# Redesigning a helical minibinder against a ferritin-like domain protein

The target was a bacterial ferritin-like domain-containing protein, and the site in question lay on the surface of its helices. It posed an awkward chemical problem. Most of the exposed side chains there were glutamines and lysines, long, flexible and polar, with only a few greasy residues between them. A binder had to cover those greasy patches, answer the positive charge of the lysines, and avoid leaving polar groups without partners.

The binder was a 71-residue minibinder. Every structure and every outcome below was computed by a prediction model; nothing was measured at the bench, so whether any of these designs really binds is unknown.

Target sequence: MKSMEDLFLHGLQDIYMAEKRILQNLPKMAKKVQTSELKQALERHQTETQQQVQRLEEVFKMIGQKPKGIECKAIDGIIGEAQDMMQEIEDEDVRDAAILADAQAVEHYEITRYGTLTAWAKELGHDDAAALLHQTLEEEKRTDEMLSKMAKQKVNKAAA

Starting binder sequence: QRATKAERKAAREEAKGLSEDEIKRLAKLAGVDDVQLILAIVAVFQVFDDDVDEELEEEVAQFMFKVRRAQ

A model of the two together, with the target as the first chain:
Amino acid sequence: MKSMEDLFLHGLQDIYMAEKRILQNLPKMAKKVQTSELKQALERHQTETQQQVQRLEEVFKMIGQKPKGIECKAIDGIIGEAQDMMQEIEDEDVRDAAILADAQAVEHYEITRYGTLTAWAKELGHDDAAALLHQTLEEEKRTDEMLSKMAKQKVNKAAA
Amino acid sequence: QRATKAERKAAREEAKGLSEDEIKRLAKLAGVDDVQLILAIVAVFQVFDDDVDEELEEEVAQFMFKVRRAQ
């Protein structure tokens, strides 16, 4: 990598693969969740994530690049821990709390990455791309806020 | 009974060729309650060409087995 353009492209390719890995993990989480509100939230986020993958493909087009993913070790680590907890926790209420926490870890990774990518896009003069990246950032923030509320009001209380 | 590797791949390819409406019709025919899970997994198949988790492929293979039994 030689330039900020190279770093931005690398970051897009990283989060593109991360979104695809998240998309694959969401149905596994939803299948294991007992709390109907959490299950529905994960299913709704599945649809949002599909749209976010398509939005990233639009961003690649705006900068004249083919959509292409590279290995995202960070998301693979977060998802791997989530899958381990889903297998290891026998109590359904405790497992729901763990799944919710793992979903929030994913959301905060995405918030970090989309925040950075939005800022880089603006600095590089990719204003149309920055607008799309910002839209996803706000969607992830909203999802995280909703999950925090659900944890506090229902899921963690049921597990305690 | 788990599907074989060949059965999982065949089920994935067959499911990718189905529309959402066709999947919903087949789920109703086969008495499958969680059609949202199947739709979500097929959406994953549209995004990934390979390296799809075996657990997701197994779900669709079991769905397709139920569909064939109902037909």

In the starting model, helix 3 of the binder supplied most of the greasy surface. Leu37 and Ile41 lay against target Pro27, Val44 and Val47 met target Leu23, and Ala43 touched target Gln50. Phe48, in the loop that followed, covered target Lys20 and Gln24. Acids handled the lysines: binder Asp53 formed a salt bridge with target Lys28, and binder Glu59, on helix 4, formed one with target Lys31. Binder Leu56 sat between target Gln24 and Lys28. One feature looked unfavorable, with binder Asp34 close to target Glu43, an acid beside an acid.

Each step below edited the running best, meaning the best design up to that point.

## 1. Valine 47 to isoleucine

This edit on helix 3 was predicted to be advantageous, and the isoleucine version became the running best. Val47 had touched target Lys20 and Leu23, whereas Ile47 was modelled against target Gln50. Nearby, binder Phe48 gained contacts with target Leu23 and Val53 but gave up Gln24. The edit added a little bulk while keeping the side chain greasy, but these exchanges do not clearly explain the gain.

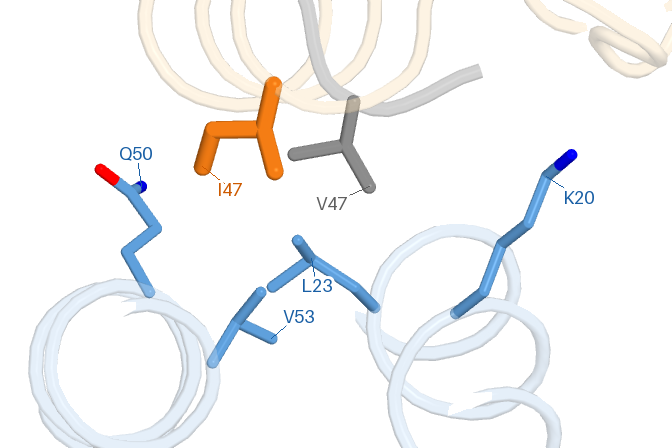
Close-up of valine 47 to isoleucine with target residues Lys20, Leu23, Gln50 and Val53; the old side chain is gray, the new one orange and the target's residues blue. In every panel, a dashed line is a polar contact in that particular model; the text follows the consensus of the predictions, so the two can differ.

## 2. Leucine 37 to phenylalanine

Computed binding stayed about level, so the edit was tolerated and the running best was unchanged. Residue 37 sits on helix 3, and Phe37 touched the same target residues as Leu37 had, Pro27 and Lys31. Around it, binder Asp51 gained a salt bridge with target Lys20, while Ile41 lost Pro27 and Glu59 lost its close packing with Lys31. A likely reading is that an aromatic ring can replace a greasy chain beside proline.

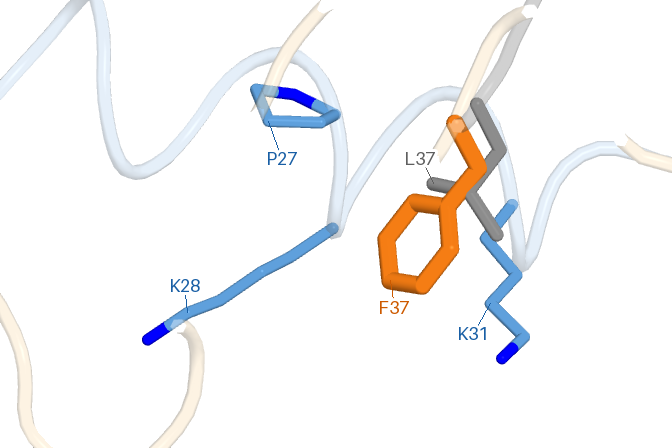
Close-up of leucine 37 to phenylalanine with target residues Pro27, Lys28 and Lys31.

## 3. Leucine 56 to phenylalanine

Here the edit was predicted to be severely damaging, and the running best stood. On helix 4, Leu56 had rested on target Gln24 and Lys28. Phe56 kept both and added Pro27, yet the surroundings suffered: binder Ile41 lost Pro27, Val44 lost Gln24, and the backbone of Asp53 lost its hydrogen bond to Gln24. The larger ring was probably too bulky for this spot, costing its neighbors more than it gained.

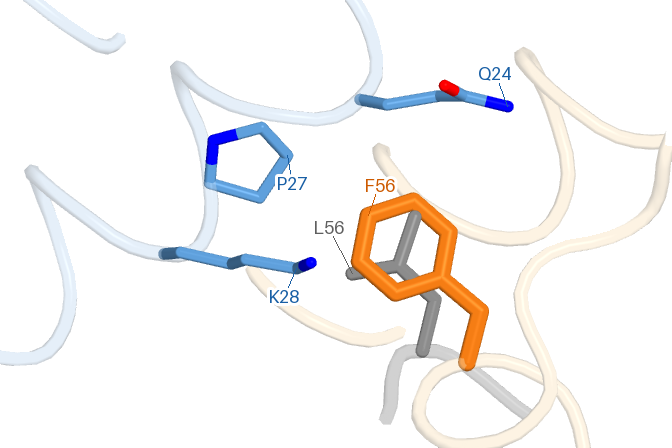
Close-up of leucine 56 to phenylalanine with target residues Gln24, Pro27 and Lys28.

## 4. Glutamate 59 to proline

Computed binding went down by a large margin, and the running best was kept. Glu59, on helix 4, had paired its negative charge with target Lys31; Pro59 only grazed that lysine. Binder Asp50 also lost its salt bridge and backbone hydrogen bond to target Lys20. Proline fits poorly within a helix, which is a plausible source of the damage.

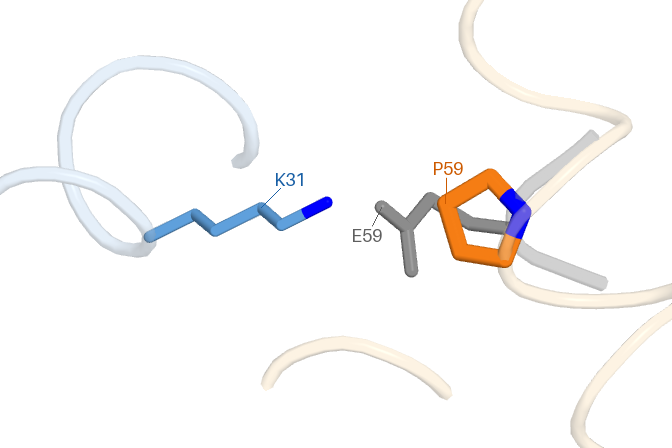
Close-up of glutamate 59 to proline with target residue Lys31.

## 5. Glutamine 36 to tyrosine and phenylalanine 48 to glutamine

Together these edits were tolerated, with no clear change in computed binding, and neither was carried forward. On helix 3, Tyr36 stayed against target Glu43, as Gln36 had. In the loop, Phe48 had covered target Lys20, Leu23 and Val53; Gln48 kept Lys20 and instead met Gln24, with a hydrogen bond. Binder Ile47 picked up Leu23, while Asp50 lost its bonds to Lys20. Polar contacts may have made up for lost greasy ones, but the pair cannot be separated.

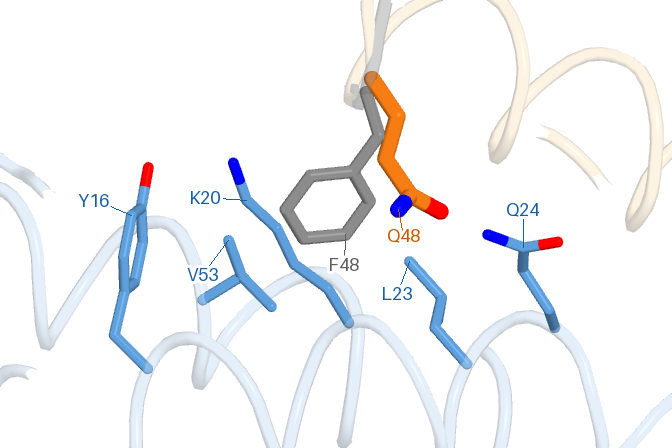
Close-up of phenylalanine 48 to glutamine with target residues Tyr16, Lys20, Leu23, Gln24 and Val53.

## 6. Isoleucine 47 to asparagine

This edit was predicted to be damaging, and isoleucine remained in the running best. Ile47 had lain against target Gln50, while Asn47 moved to target Leu23. That set a polar amide against a greasy side chain, a poor match that probably contributed to the drop. Binder Asp50 also lost its salt bridge and backbone hydrogen bond to target Lys20.

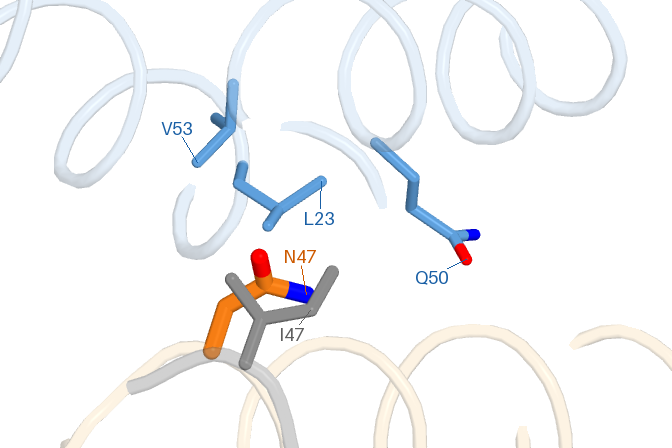
Close-up of isoleucine 47 to asparagine with target residues Leu23, Gln50 and Val53.

## 7. Valine 44 to tryptophan

Computed binding went down, and the running best did not change. From helix 3, Trp44 still covered target Leu23 and Gln24, as Val44 had, and its side chain added a hydrogen bond to the backbone of target Lys20. Against that, the backbones of binder Ala40, Asp50 and Asp51 lost hydrogen bonds to target Gln46, Lys20 and Gln24 respectively. The sheer size of tryptophan may have disturbed this network.

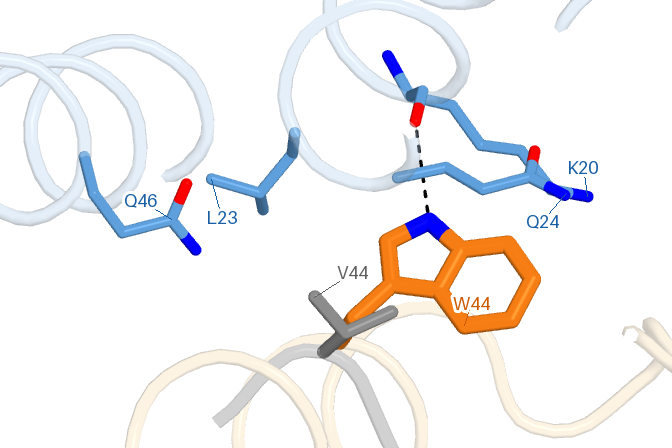
Close-up of valine 44 to tryptophan with target residues Lys20, Leu23, Gln24 and Gln46.

## 8. Leucine 37 to alanine and phenylalanine 48 to glutamate

The pair was predicted to be damaging, and both edits were dropped. Ala37 was too short to keep any steady contact with target Pro27 or Lys31. Glu48 stayed on target Lys20 and gained Gln24, but no longer covered Leu23 or Val53. Losing greasy surface at two places is a reasonable explanation, though the share due to each edit is unknown.

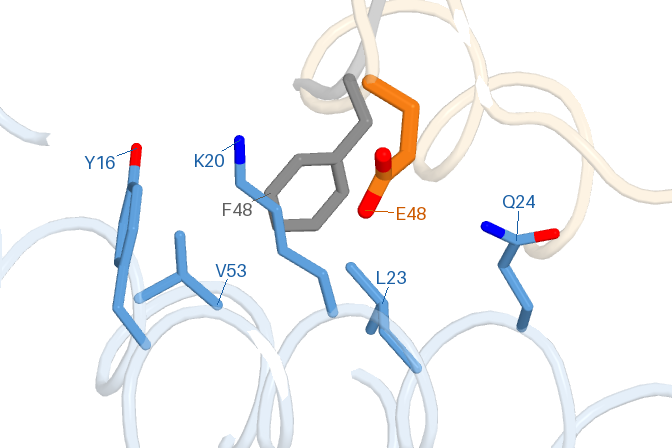
Close-up of phenylalanine 48 to glutamate with target residues Tyr16, Lys20, Leu23, Gln24 and Val53.

## 9. Leucine 37 to lysine

This edit was tolerated: computed binding held about steady, and leucine stayed in the running best. The contacts would have suggested something worse. Lys37 gave up Leu37's packing and sat close to target Lys31, positive beside positive, while binder Asp53 lost its backbone hydrogen bond to target Gln24. A new salt bridge between binder Asp51 and target Lys20 may have offset part of this.

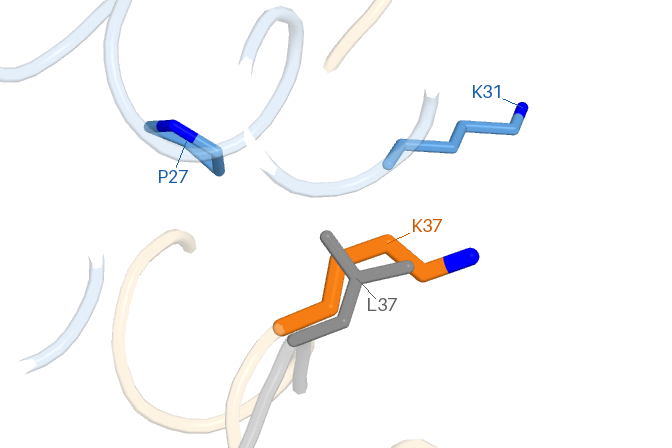
Close-up of leucine 37 to lysine with target residues Pro27 and Lys31.

## 10. Alanine 43 to aspartate

The edit was predicted to be damaging, leaving the running best as it was. Ala43, on helix 3, had simply rested against target Gln50. Asp43 kept that contact and added a hydrogen bond, yet binder Ile47 lost Gln50 and Phe48 lost Leu23. The new negative charge had no positive partner among its contacts, so one hydrogen bond was probably poor compensation.

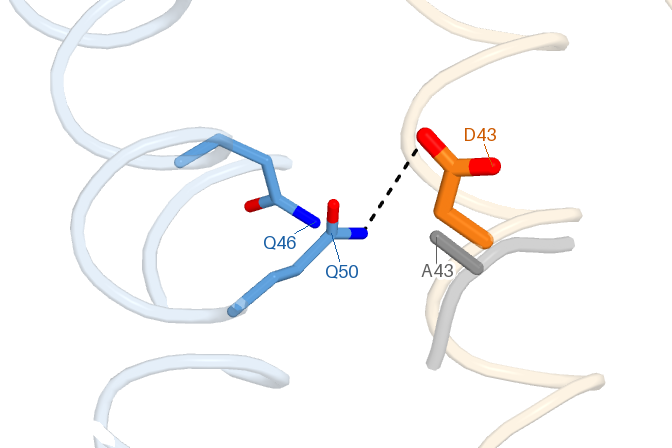
Close-up of alanine 43 to aspartate with target residues Gln46 and Gln50.

## 11. Phenylalanine 48 to valine

Computed binding went up, and valine 48 joined the running best. Phe48 had spread over target Lys20, Leu23 and Val53; the smaller Val48 touched Lys20 and Gln24. Binder Ile47 now reached Leu23, and Asp53 packed against Gln24. Binder Asp34 also moved out of the unfavorable closeness to target Glu43. Valine's smaller size may have let its neighbors settle better, while its side chain remained greasy.

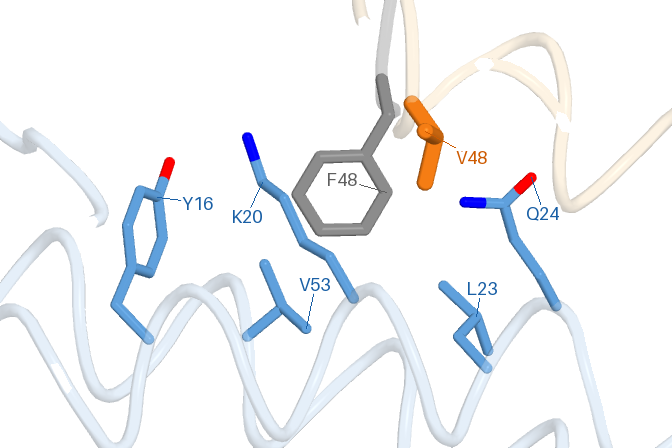
Close-up of phenylalanine 48 to valine with target residues Tyr16, Lys20, Leu23, Gln24 and Val53.

## 12. Isoleucine 47 to leucine

The change was tolerated, with computed binding about equal, so isoleucine stayed. Leu47 kept target Leu23 and Gln50 and added Gln54. In exchange, binder Val48 and Asp53 lost their packing against Gln24, and Asp34 again came close to target Glu43. Swapping one greasy side chain for another of equal size probably altered little overall.

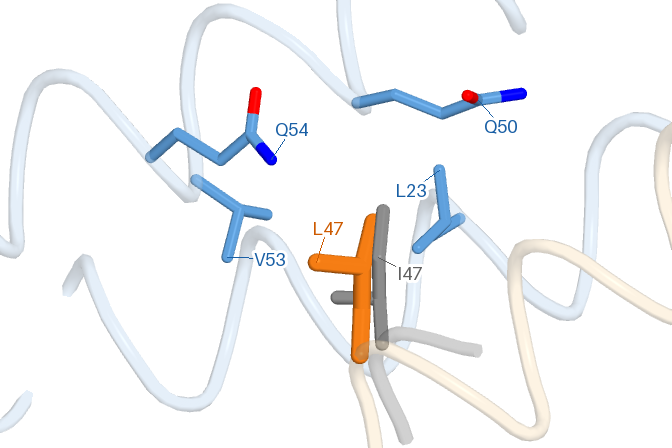
Close-up of isoleucine 47 to leucine with target residues Leu23, Gln50, Val53 and Gln54.

## 13. Valine 44 to tyrosine

This edit, too, was tolerated, and the running best was unchanged. Tyr44 held on to target Leu23 and Gln24 and added a hydrogen bond to Gln24. Meanwhile the backbone of binder Asp53 lost its own hydrogen bond to that same glutamine, and Val48 moved off it. One polar contact seems to have been traded for another, which would fit the level result.

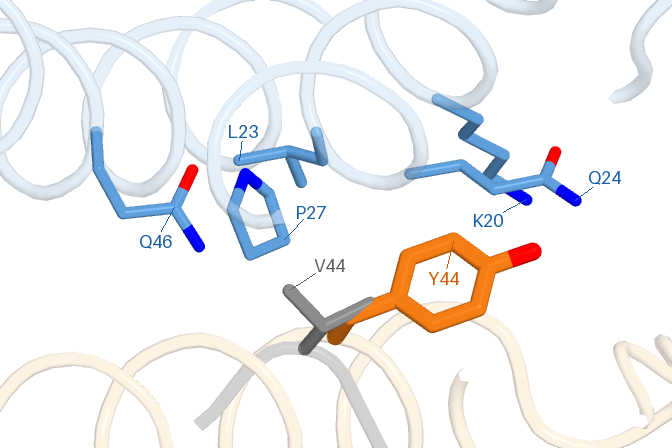
Close-up of valine 44 to tyrosine with target residues Lys20, Leu23, Gln24, Pro27 and Gln46.

## 14. Aspartate 51 to tyrosine

The prediction was of damage, and aspartate was retained. Residue 51 lies in the loop after helix 3, and both Asp51 and Tyr51 made only marginal contact with target Gln24. No other contact changed, so the modelled interface does not explain the drop.

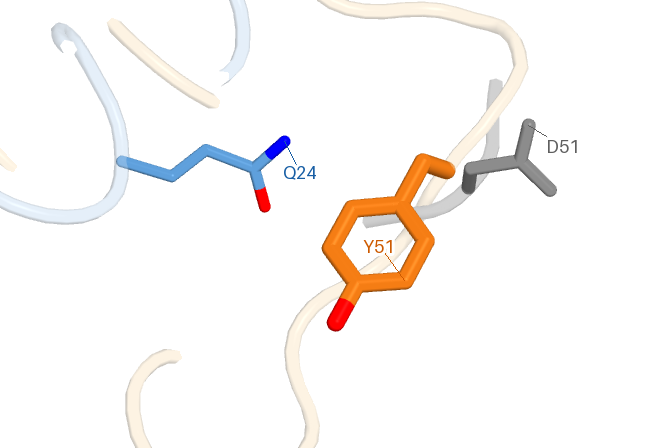
Close-up of aspartate 51 to tyrosine with target residue Gln24.

## 15. Leucine 37 to phenylalanine and isoleucine 47 to valine

Together these edits were predicted to be advantageous, and both entered the running best. Phe37 kept target Pro27 and Lys31, while Val47 kept Leu23 and Gln50 and added Val53. Binder Val44 gained Pro27, and the backbone of Asp51 gained a hydrogen bond to Gln24. Binder Glu59 let go of target Lys31, but Asp34 formed a salt bridge with it, so that lysine kept an acidic partner. The gain belongs to the pair; phenylalanine 37 alone had been merely tolerated in an earlier background.

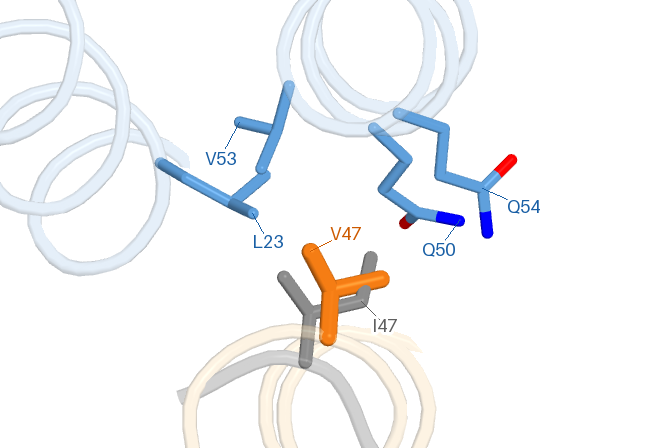
Close-up of isoleucine 47 to valine with target residues Leu23, Gln50, Val53 and Gln54.

## 16. Alanine 40 to arginine

Computed binding barely moved; the edit was tolerated but not adopted. Ala40, on helix 3, had touched target Pro27, with its backbone hydrogen-bonded to Gln46. Arg40 kept both and added contacts with Glu43 and Gln46 and a hydrogen bond to Thr47. Holding a long, flexible side chain in place has a cost, which may have cancelled the benefit.

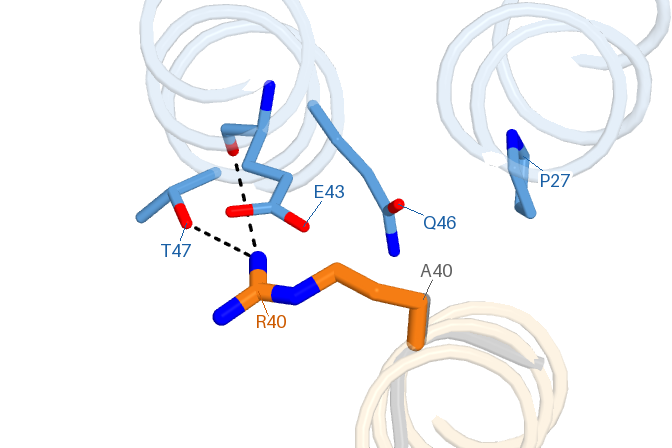
Close-up of alanine 40 to arginine with target residues Pro27, Glu43, Gln46 and Thr47.

## 17. Glutamine 36 to aspartate

The edit was tolerated, and glutamine remained in the running best. Gln36, near the start of helix 3, had only brushed target Glu43. Asp36 brought a negative charge close to that glutamate, normally unfavorable, but the contact was probably too marginal for the repulsion to matter much.

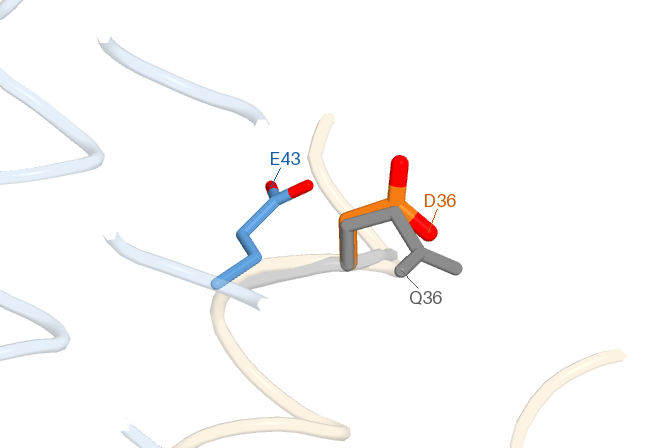
Close-up of glutamine 36 to aspartate with target residue Glu43.

## 18. Phenylalanine 37 to arginine and leucine 56 to aspartate

This pair was predicted to be severely damaging, and the running best stood. The binder shifted on the target. Arg37 left Pro27 and Lys31 for a salt bridge with target Glu43, and Asp56 exchanged Gln24 and Lys28 for a salt bridge with Lys31. Binder Asp34 lost its own bridge to Lys31, and Ala40 lost Pro27. The new charge pairs apparently could not replace two greasy anchors, although the damage cannot be divided between the edits.

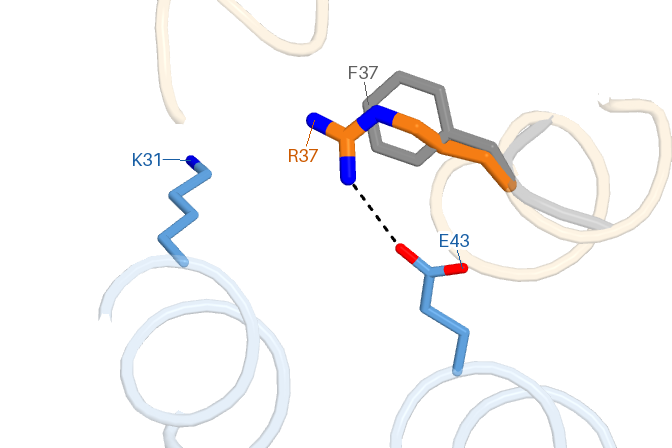
Close-up of phenylalanine 37 to arginine, with the old binder laid onto the new pose and target residues Lys31 and Glu43.

## 19. Aspartate 53 to methionine

Computed binding fell by a large margin, and aspartate was kept. From its loop, Asp53 had formed a salt bridge with target Lys28 and a backbone hydrogen bond to Gln24. Met53 touched Lys20 and Gln24 but lost both of those bonds, and binder Glu55 lost its contact with Lys28. Removing the negative charge that answered Lys28 is the likeliest cause.

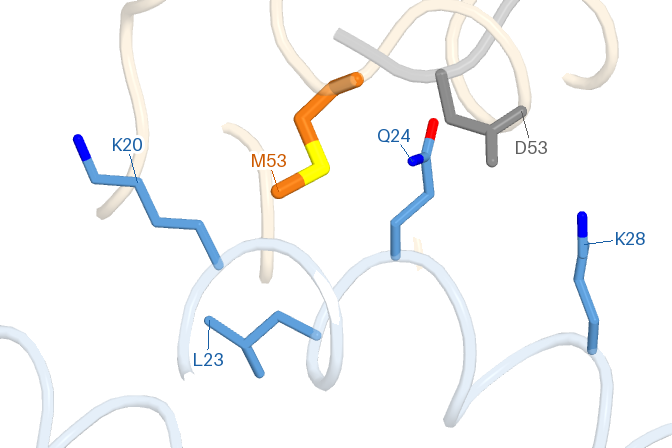
Close-up of aspartate 53 to methionine with target residues Lys20, Leu23, Gln24 and Lys28.

## The final design

The overall best was the design reached at step 15. Its computed binding was far better than that of the start, and its interface was predicted with confidence. Position 47 had gone to isoleucine and back to valine, so only two net changes remained: phenylalanine at 37 and valine at 48.

Final binder sequence: QRATKAERKAAREEAKGLSEDEIKRLAKLAGVDDVQFILAIVAVFQVVDDDVDEELEEEVAQFMFKVRRAQ

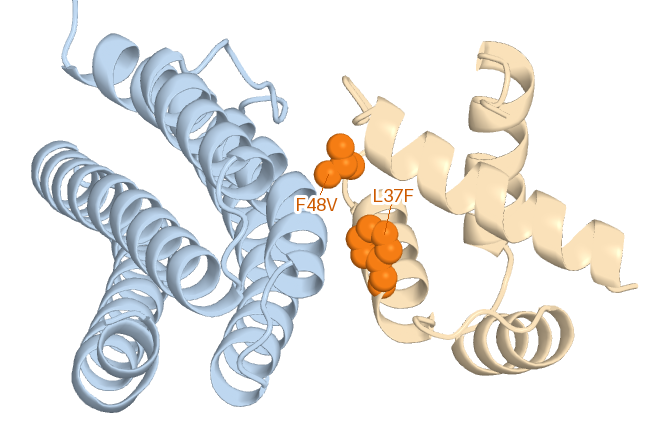
The whole final complex, with the target pale blue, the binder pale orange and the side chains that differ from the start shown as orange spheres.

## What this target wants from a binder

The predictions favor a greasy stripe along helix 3, flanked by well-placed acids. Position 47 suits a medium-sized greasy side chain facing target Leu23 and Gln50: valine, isoleucine and leucine all served, while asparagine did not. Position 44 does well with valine; tyrosine was tolerated, but tryptophan was damaging. Position 37 favors phenylalanine or leucine against Pro27 and Lys31. Lysine was tolerated there once, and alanine and arginine failed only in combination with other edits. At position 48, valine is the best-supported choice.

On helix 4, leucine 56 is worth keeping, since phenylalanine was severely damaging and aspartate failed as part of a pair. Aspartate 53 appears central, answering Lys28 with its charge and Gln24 with its backbone. Another acid near Lys31 also looks useful, a role Asp34 fills in the final model.

Proline at 59, aspartate at 43 and tyrosine at 51 are best avoided, the last for reasons the contacts do not show. Positions 36 and 40 look permissive, but extra contacts there brought no predicted gain. The broader lesson is that a new hydrogen bond or salt bridge helps little if it costs the greasy contacts and backbone hydrogen bonds around it.